Notes on a Nanobody Against a Bacterial VOC Domain-Containing Protein

One lysine dominates the site in these notes. It sits on a loop of the target, and the starting nanobody points three acidic side chains at it. Around it lie a strand edge with open backbone and a patch of greasy and aromatic side chains. The target is a VOC domain-containing protein from bacteria. All structures and binding outcomes here were computed, not measured in the laboratory.

Target sequence: MNDEIKIKMYSFTLDCKDPHALAKFYAALLNWEAKVINEDWAYVLAPGKKQGQYPCLLFQRNPEFVPPVWPEEPGAQQQMAHLDFAVNDLEKAVQHAIQCGAKVSEKQFSDEWTVMFDPAGHPFCLCEMKSLIESDSFALL
Starting nanobody: QVQLQESGGGLVQAGGSLRLSCAVSGINFSVLNLYWYRQAPGKQRELVAIIDDDGETKYADSAKGRFTISRDNTKNTVYLQMDNLKPEDTAVYYCNARVQLFEYWGQGTQVTVSS

Here is the predicted structure of the unmutated complex.
Amino acid sequence: MNDEIKIKMYSFTLDCKDPHALAKFYAALLNWEAKVINEDWAYVLAPGKKQGQYPCLLFQRNPEFVPPVWPEEPGAQQQMAHLDFAVNDLEKAVQHAIQCGAKVSEKQFSDEWTVMFDPAGHPFCLCEMKSLIESDSFALL
Amino acid sequence: QVQLQESGGGLVQAGGSLRLSCAVSGINFSVLNLYWYRQAPGKQRELVAIIDDDGETKYADSAKGRFTISRDNTKNTVYLQMDNLKPEDTAVYYCNARVQLFEYWGQGTQVTVSS
């Protein structure tokens, strides 16, 4: 037990055809900073954080990227993972996401979350979790 | 293709100075964290100095007060100014750049300090 194993979530990577454009969308959605690495890579970073201090979203160029079909259909590309974002006001957050370039899914299964698609076609959820957002602030009070 | 090219190494007498340069191409320099490492014969490679993408610096104890890392984002270059050099500073010095999980190394430049 002298060689302790340490693992840290560093980033979550999304494939897309245009990583720079997708980074701009998530930066606007989250009020984060978009950064370009090169033609194939971009990321978004929470304001005031250094690389590695806080997990970021990383975007990898894939010219052959095929967006998932959601809800799933036999034989179509399935989603393998998606992002969930906690929001304090679901209706306002959905309108904000649309203004940033997201689309609302025609199929929805709950009043407490909304399935959206980012501009590259990735499904993601906006989840009304007012107490979760407030508990982050509550730790400072 | 990302390339890191060190220069400025050489032979210098103890008490002298050298400035190492590392020119970086093929990547957005402004987002890089930049590092100088060195490796003396028979020893493990050791970190000497860091300058992050915000310009904050950090130094190994052996380098403090004698070495200064700096960066020029308009020239895509990181520097290591080495003053009051000692024979124990003799090593191959390597430039290293990191962004996210990507890491790039230069080929190294030899610094030899004679007594």

Residues are numbered sequentially along each chain, not by an antibody scheme. The lysine is target Lys50, and binder Asp52, Asp54 and Glu56, all in CDR2, formed salt bridges with it. In CDR1, binder Ile27, Asn28 and Val31 lay along target Lys35, Val36 and Ile37. In CDR3, binder Val99, Gln100, Leu101 and Phe102 covered target Tyr10, Ile37, Trp41, Tyr43 and Leu58. Each design below was made from the parent sequence, meaning the best one so far.

The first design carried Q100V, in CDR3. Gln100 had packed against target Tyr10, Tyr43 and Leu58, and its backbone had hydrogen-bonded to Gln51. The Q100V variant binds the target better, probably. Val100 kept those contacts, reached Cys56, and added a backbone hydrogen bond to Tyr10. An apolar side chain probably suits these mostly apolar and aromatic neighbors better than a polar amide. Q100V joined the parent sequence.

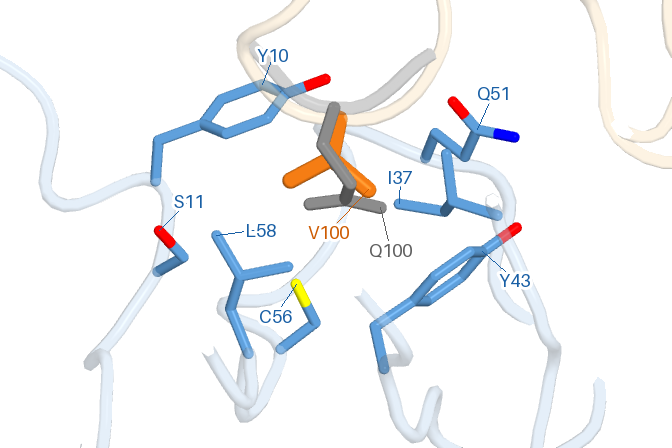
Close-up of Q100V with target Tyr10, Tyr43, Gln51, Cys56 and Leu58; the old side chain is gray, the new one orange and the target's residues blue. In every panel, a dashed line is a polar contact in that particular model; the discussion ignores those that don't recur across predictions.

The next design combined D52Q/E56V/V99M/L101F. Asp52 and Glu56 had each bridged to target Lys50, Val99 had packed on Ile37 and Tyr43, and Leu101 on Tyr10. For the log: D52Q/E56V/V99M/L101F, binder likely much looser than the parent sequence. The model gave no trustworthy placement for the new side chains. Removing two negative charges facing Lys50 may have contributed, but the four mutations cannot be separated. The parent sequence stayed as it was.

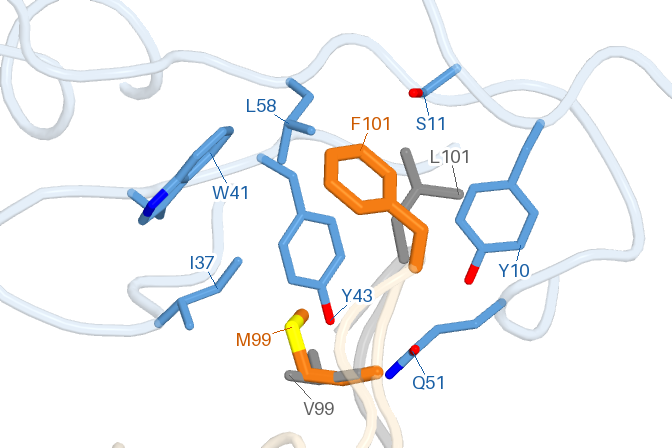
Close-up of V99M and L101F with target Tyr10, Ile37, Trp41, Tyr43 and Leu58.

Then came a single mutation in CDR2, D52E, at one of the three acids bridging to target Lys50. Against the parent sequence, D52E likely wins on binding. Glu52 made the same salt bridge, so the contacts alone do not account for the gain. The longer side chain, with its charge unchanged, may simply reach the lysine more comfortably. D52E was carried forward.

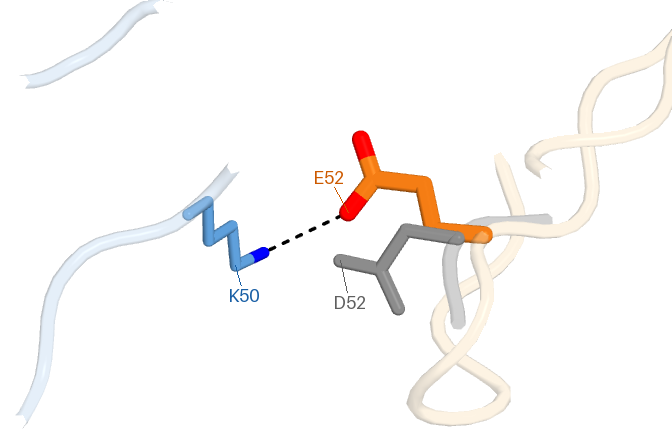
Close-up of D52E with target Lys50.

The following design carried N28D/E52D/R98K/V100Y. Asn28 had bonded through its side chain to the backbone of target Val36, paired backbone to backbone with Ile37, and packed on Ile37. Glu52 had bridged to Lys50, Arg98 had only grazed Gln51, and Val100 had sat among Tyr10, Tyr43 and Leu58. Were the binder to take on all four, the expected result would be a large loss of binding. No reliable interface remained to inspect, so the contacts cannot say which mutation mattered. The parent sequence was kept.

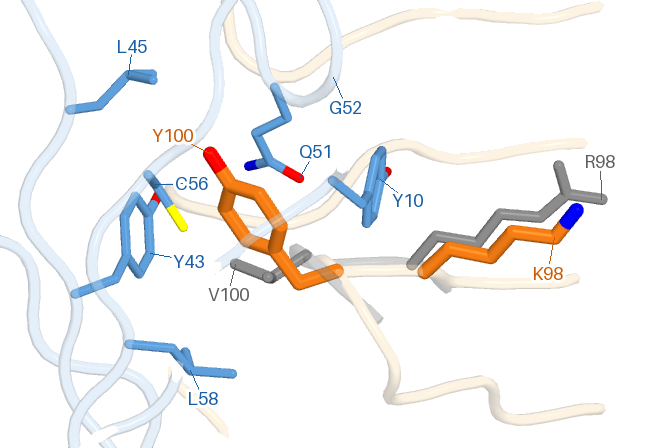
Close-up of V100Y and R98K with target Tyr10, Tyr43, Gln51, Cys56 and Leu58.

G26Y/N28Q/D53S/V99T was another group of four. Gly26 had lightly touched target Asn38, and Asp53 had lightly touched Lys35 and Gln51. Asn28 had held the Val36 and Ile37 strand, and Val99 had packed on Ile37 and Tyr43. The G26Y/N28Q/D53S/V99T variant binds the target much worse, probably. Again the predicted pose was too uncertain to read, and no single mutation can be blamed. The parent sequence did not change.

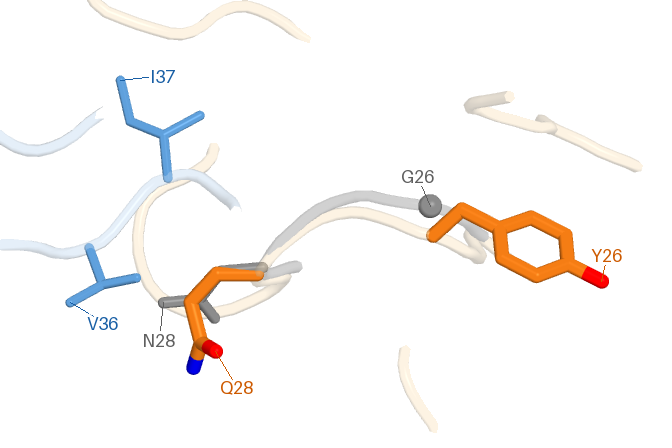
Close-up of N28Q and G26Y with target Val36 and Ile37.

D53E was tried alone, at the CDR2 position where Asp53 had made only light contact with target Lys35 and Gln51. For the log: D53E, binder likely on par with the parent sequence. Glu53 gained a salt bridge with Lys35, as opposite charges allow, yet this brought no clear predicted benefit. The parent sequence kept Asp53.

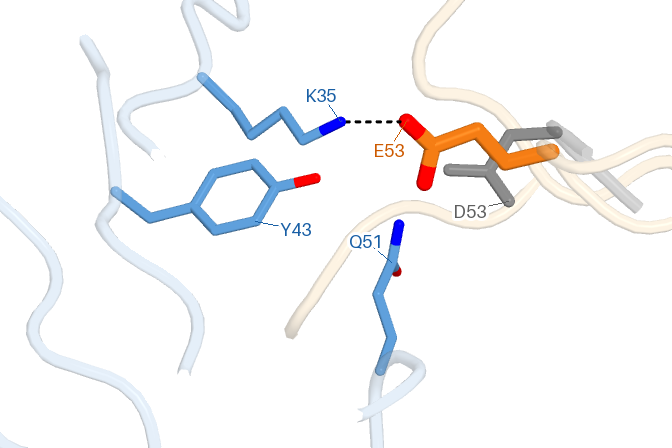
Close-up of D53E with target Lys35, Tyr43 and Gln51.

D54K reversed the charge of another CDR2 residue. Asp54 had formed a salt bridge with target Lys50. Against the parent sequence, D54K likely loses on binding. Lys54 turned up only lightly touching target Glu33, while the binder's own Lys58 now lay near Lys50. Losing an attraction and bringing like charges together probably explains the drop. D54K was not kept.

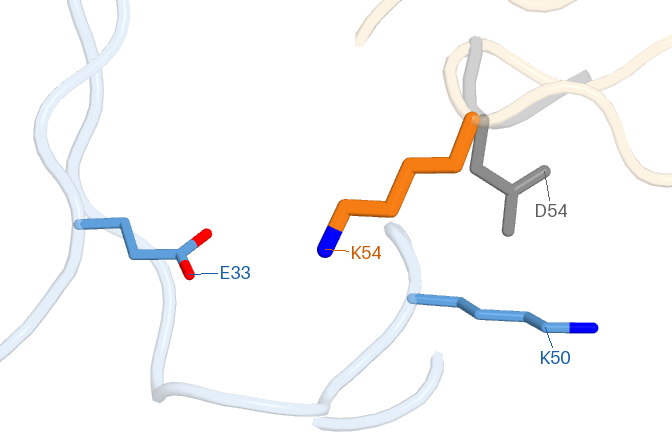
Close-up of D54K with target Glu33 and Lys50.

The next design held D53N/E56K/V100T/L101V. Asp53 had touched target Lys35 and Gln51 lightly, Glu56 had bridged to Lys50, Val100 had packed on Tyr10, Tyr43 and Leu58, and Leu101 had packed on Tyr10. Were the binder to take on these four, the expected result would be a large loss of binding. Lys56 now sat near Lys50, Thr100 kept its backbone hydrogen bonds but no longer packed on Tyr10, Val101 still covered Tyr10, and Asn53 grazed only Gln51. Repulsion between the two lysines is a likely contributor, though the group does not isolate it. The parent sequence stood.

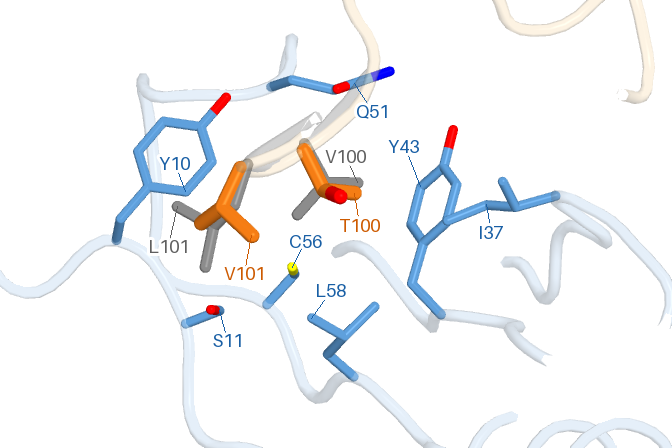
Close-up of V100T and L101V with target Tyr10, Tyr43, Gln51, Cys56 and Leu58.

I27L swapped one apolar CDR1 side chain for another of equal size. Ile27 had packed on target Ile37. The I27L variant binds the target about equally, probably. Leu27 made only light contact with Ile37 and Asn38, which suggests that close packing here matters little. The parent sequence kept Ile27.

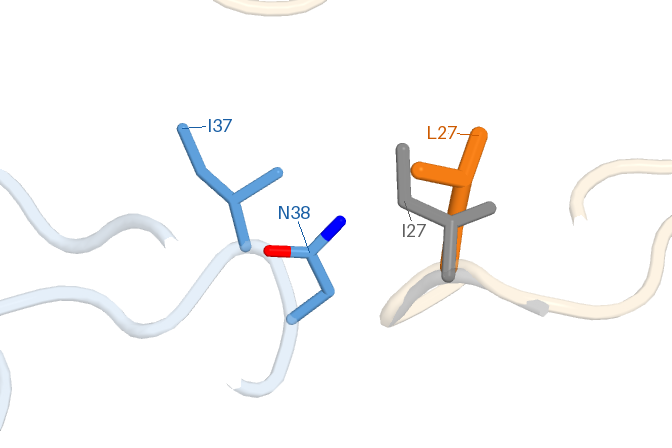
Close-up of I27L with target Ile37 and Asn38.

N28D was then tested by itself. Asn28 had bonded through its side chain to the backbone of target Val36, paired through its own backbone with Ile37, and packed on Ile37. For the log: N28D, binder likely looser than the parent sequence. Asp28 kept only the backbone pairing. The neutral amide apparently suits this strand edge better than a charged acid. Asn28 was retained.

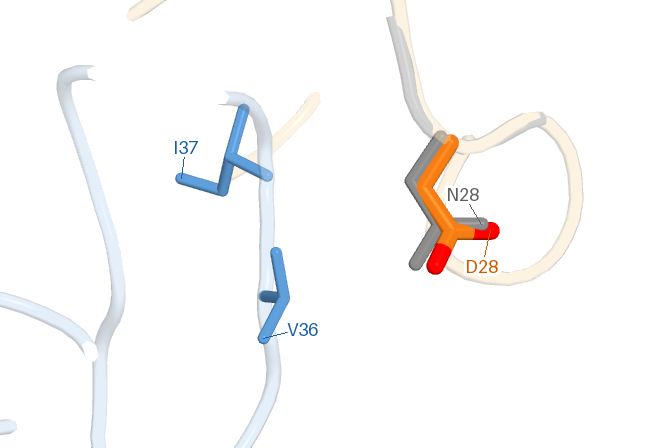
Close-up of N28D with target Val36 and Ile37.

F102E placed a charge at the end of the CDR3 contact region. Phe102 had packed on target Ile37 and Trp41. Against the parent sequence, F102E likely loses on binding. Glu102 held no steady contact with the target, probably because a charged side chain gains little from such apolar neighbors. Phe102 stayed.

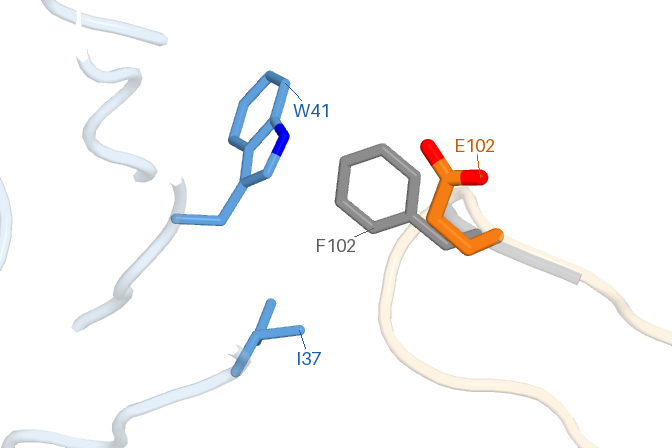
Close-up of F102E with target Ile37 and Trp41.

G26Y/V31T/D54P/F102Y came next. Gly26 had brushed target Asn38, and Val31 had packed on Lys35 with a backbone hydrogen bond to Gln51. Asp54 had bridged to Lys50, and Phe102 had packed on Ile37 and Trp41. Were the binder to take on this set, the expected result would be a large loss of binding. The new interface could not be placed with confidence. D54P does remove a charge facing Lys50, but its share of the loss is unknown. The parent sequence was unchanged.

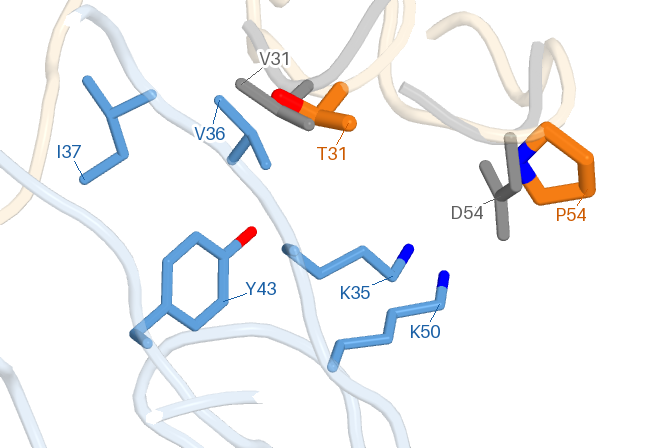
Close-up of V31T and D54P, the variant laid onto the earlier design's pose, with target Lys35, Val36, Ile37, Tyr43 and Lys50.

V99Y changed one CDR3 residue. Val99 had packed on target Ile37 and Tyr43. The V99Y variant binds the target far worse, probably. No dependable pose came with it, so there are no new contacts to compare; the much larger side chain may not fit. Val99 was kept.

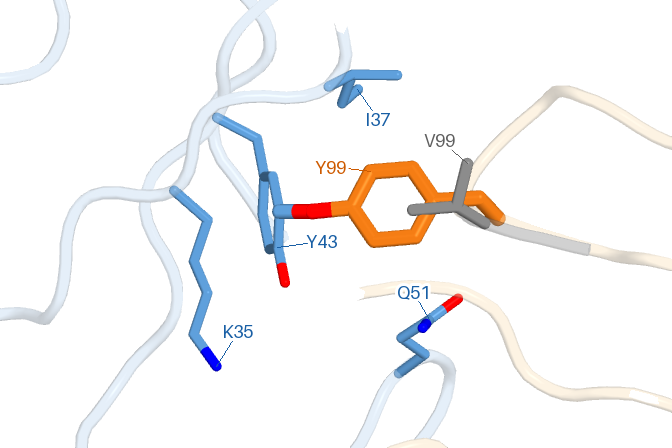
Close-up of V99Y with target Lys35, Ile37, Tyr43 and Gln51.

V31Y enlarged a CDR1 side chain. Val31 had packed on target Lys35, and its backbone had hydrogen-bonded to Gln51. For the log: V31Y, binder likely looser than the parent sequence. Tyr31 kept both contacts and added packing on Val36, so the contacts do not explain the loss. Val31 remained.

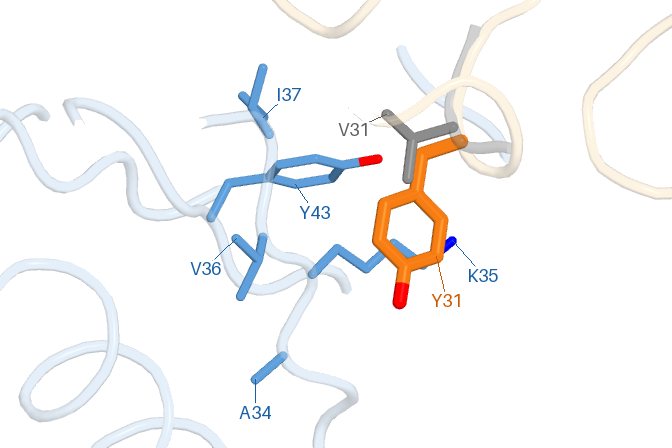
Close-up of V31Y with target Lys35, Val36, Ile37 and Tyr43.

The next design joined I27L/D53E/L101I/F102L. Ile27 had packed on target Ile37, Asp53 had lightly touched Lys35 and Gln51, Leu101 had packed on Tyr10, and Phe102 on Ile37 and Trp41. Against the parent sequence, I27L/D53E/L101I/F102L likely wins on binding. Ile101 covered Leu58 as well as Tyr10, Leu102 kept both of its partners, and Glu53 hydrogen-bonded to Gln51. Leu27 touched only lightly. Gly26 gained a backbone hydrogen bond to Asn38, while Val100 regained Cys56 but lost its backbone bond to Tyr10. Since I27L and D53E each roughly tied alone, the gain may rest on the CDR3 pair or on the combination. All four were carried forward.

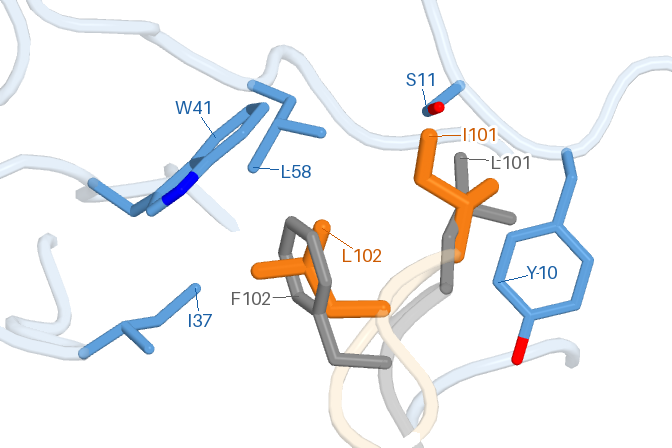
Close-up of L101I and F102L with target Tyr10, Ile37, Trp41 and Leu58.

That sequence was the best overall, predicted to bind far better than the starting nanobody. It carries I27L, D52E, D53E, Q100V, L101I and F102L.

Final nanobody: QVQLQESGGGLVQAGGSLRLSCAVSGLNFSVLNLYWYRQAPGKQRELVAIIEEDGETKYADSAKGRFTISRDNTKNTVYLQMDNLKPEDTAVYYCNARVVILEYWGQGTQVTVSS

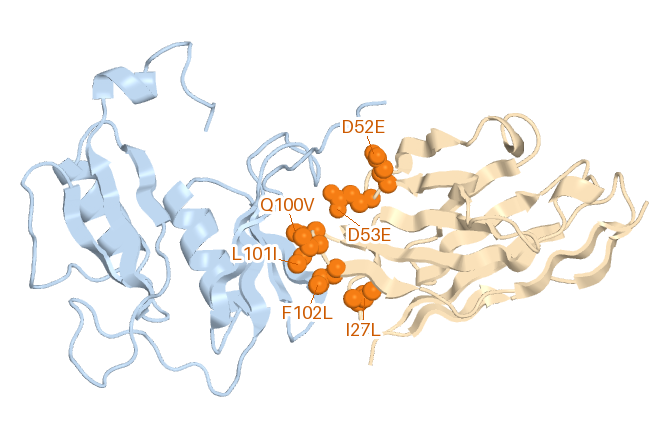
The whole final complex, target pale blue and binder pale orange, with the side chains that differ from the start shown as orange spheres.

The predictions favor a binder that meets three demands of this target. Lys50 wants negative charge: Glu at 52, Asp at 54 and Glu at 56. A lysine at 54 was unfavorable alone, and one at 56 appeared in a losing group. The strand edge at Val36 and Ile37 wants Asn at 28, with its side chain and backbone both engaged; Asp there was worse. Val31 is best left alone, since Tyr was worse, while position 27 accepts Ile or Leu.

The apolar and aromatic patch wants fitted, greasy side chains from CDR3. Val at 99 is favored, with Tyr a poor replacement, and Val at 100 is favored over Gln. Ile at 101 and Leu at 102 belong to the best design, though their separate effects were never tested. A charge at 102 is best avoided. Glu at 53 is tolerated, and any benefit from it is unproven. Changes at 99, or groups mixing several contact positions, often cost the model its confident pose, so such positions are safer to alter one at a time.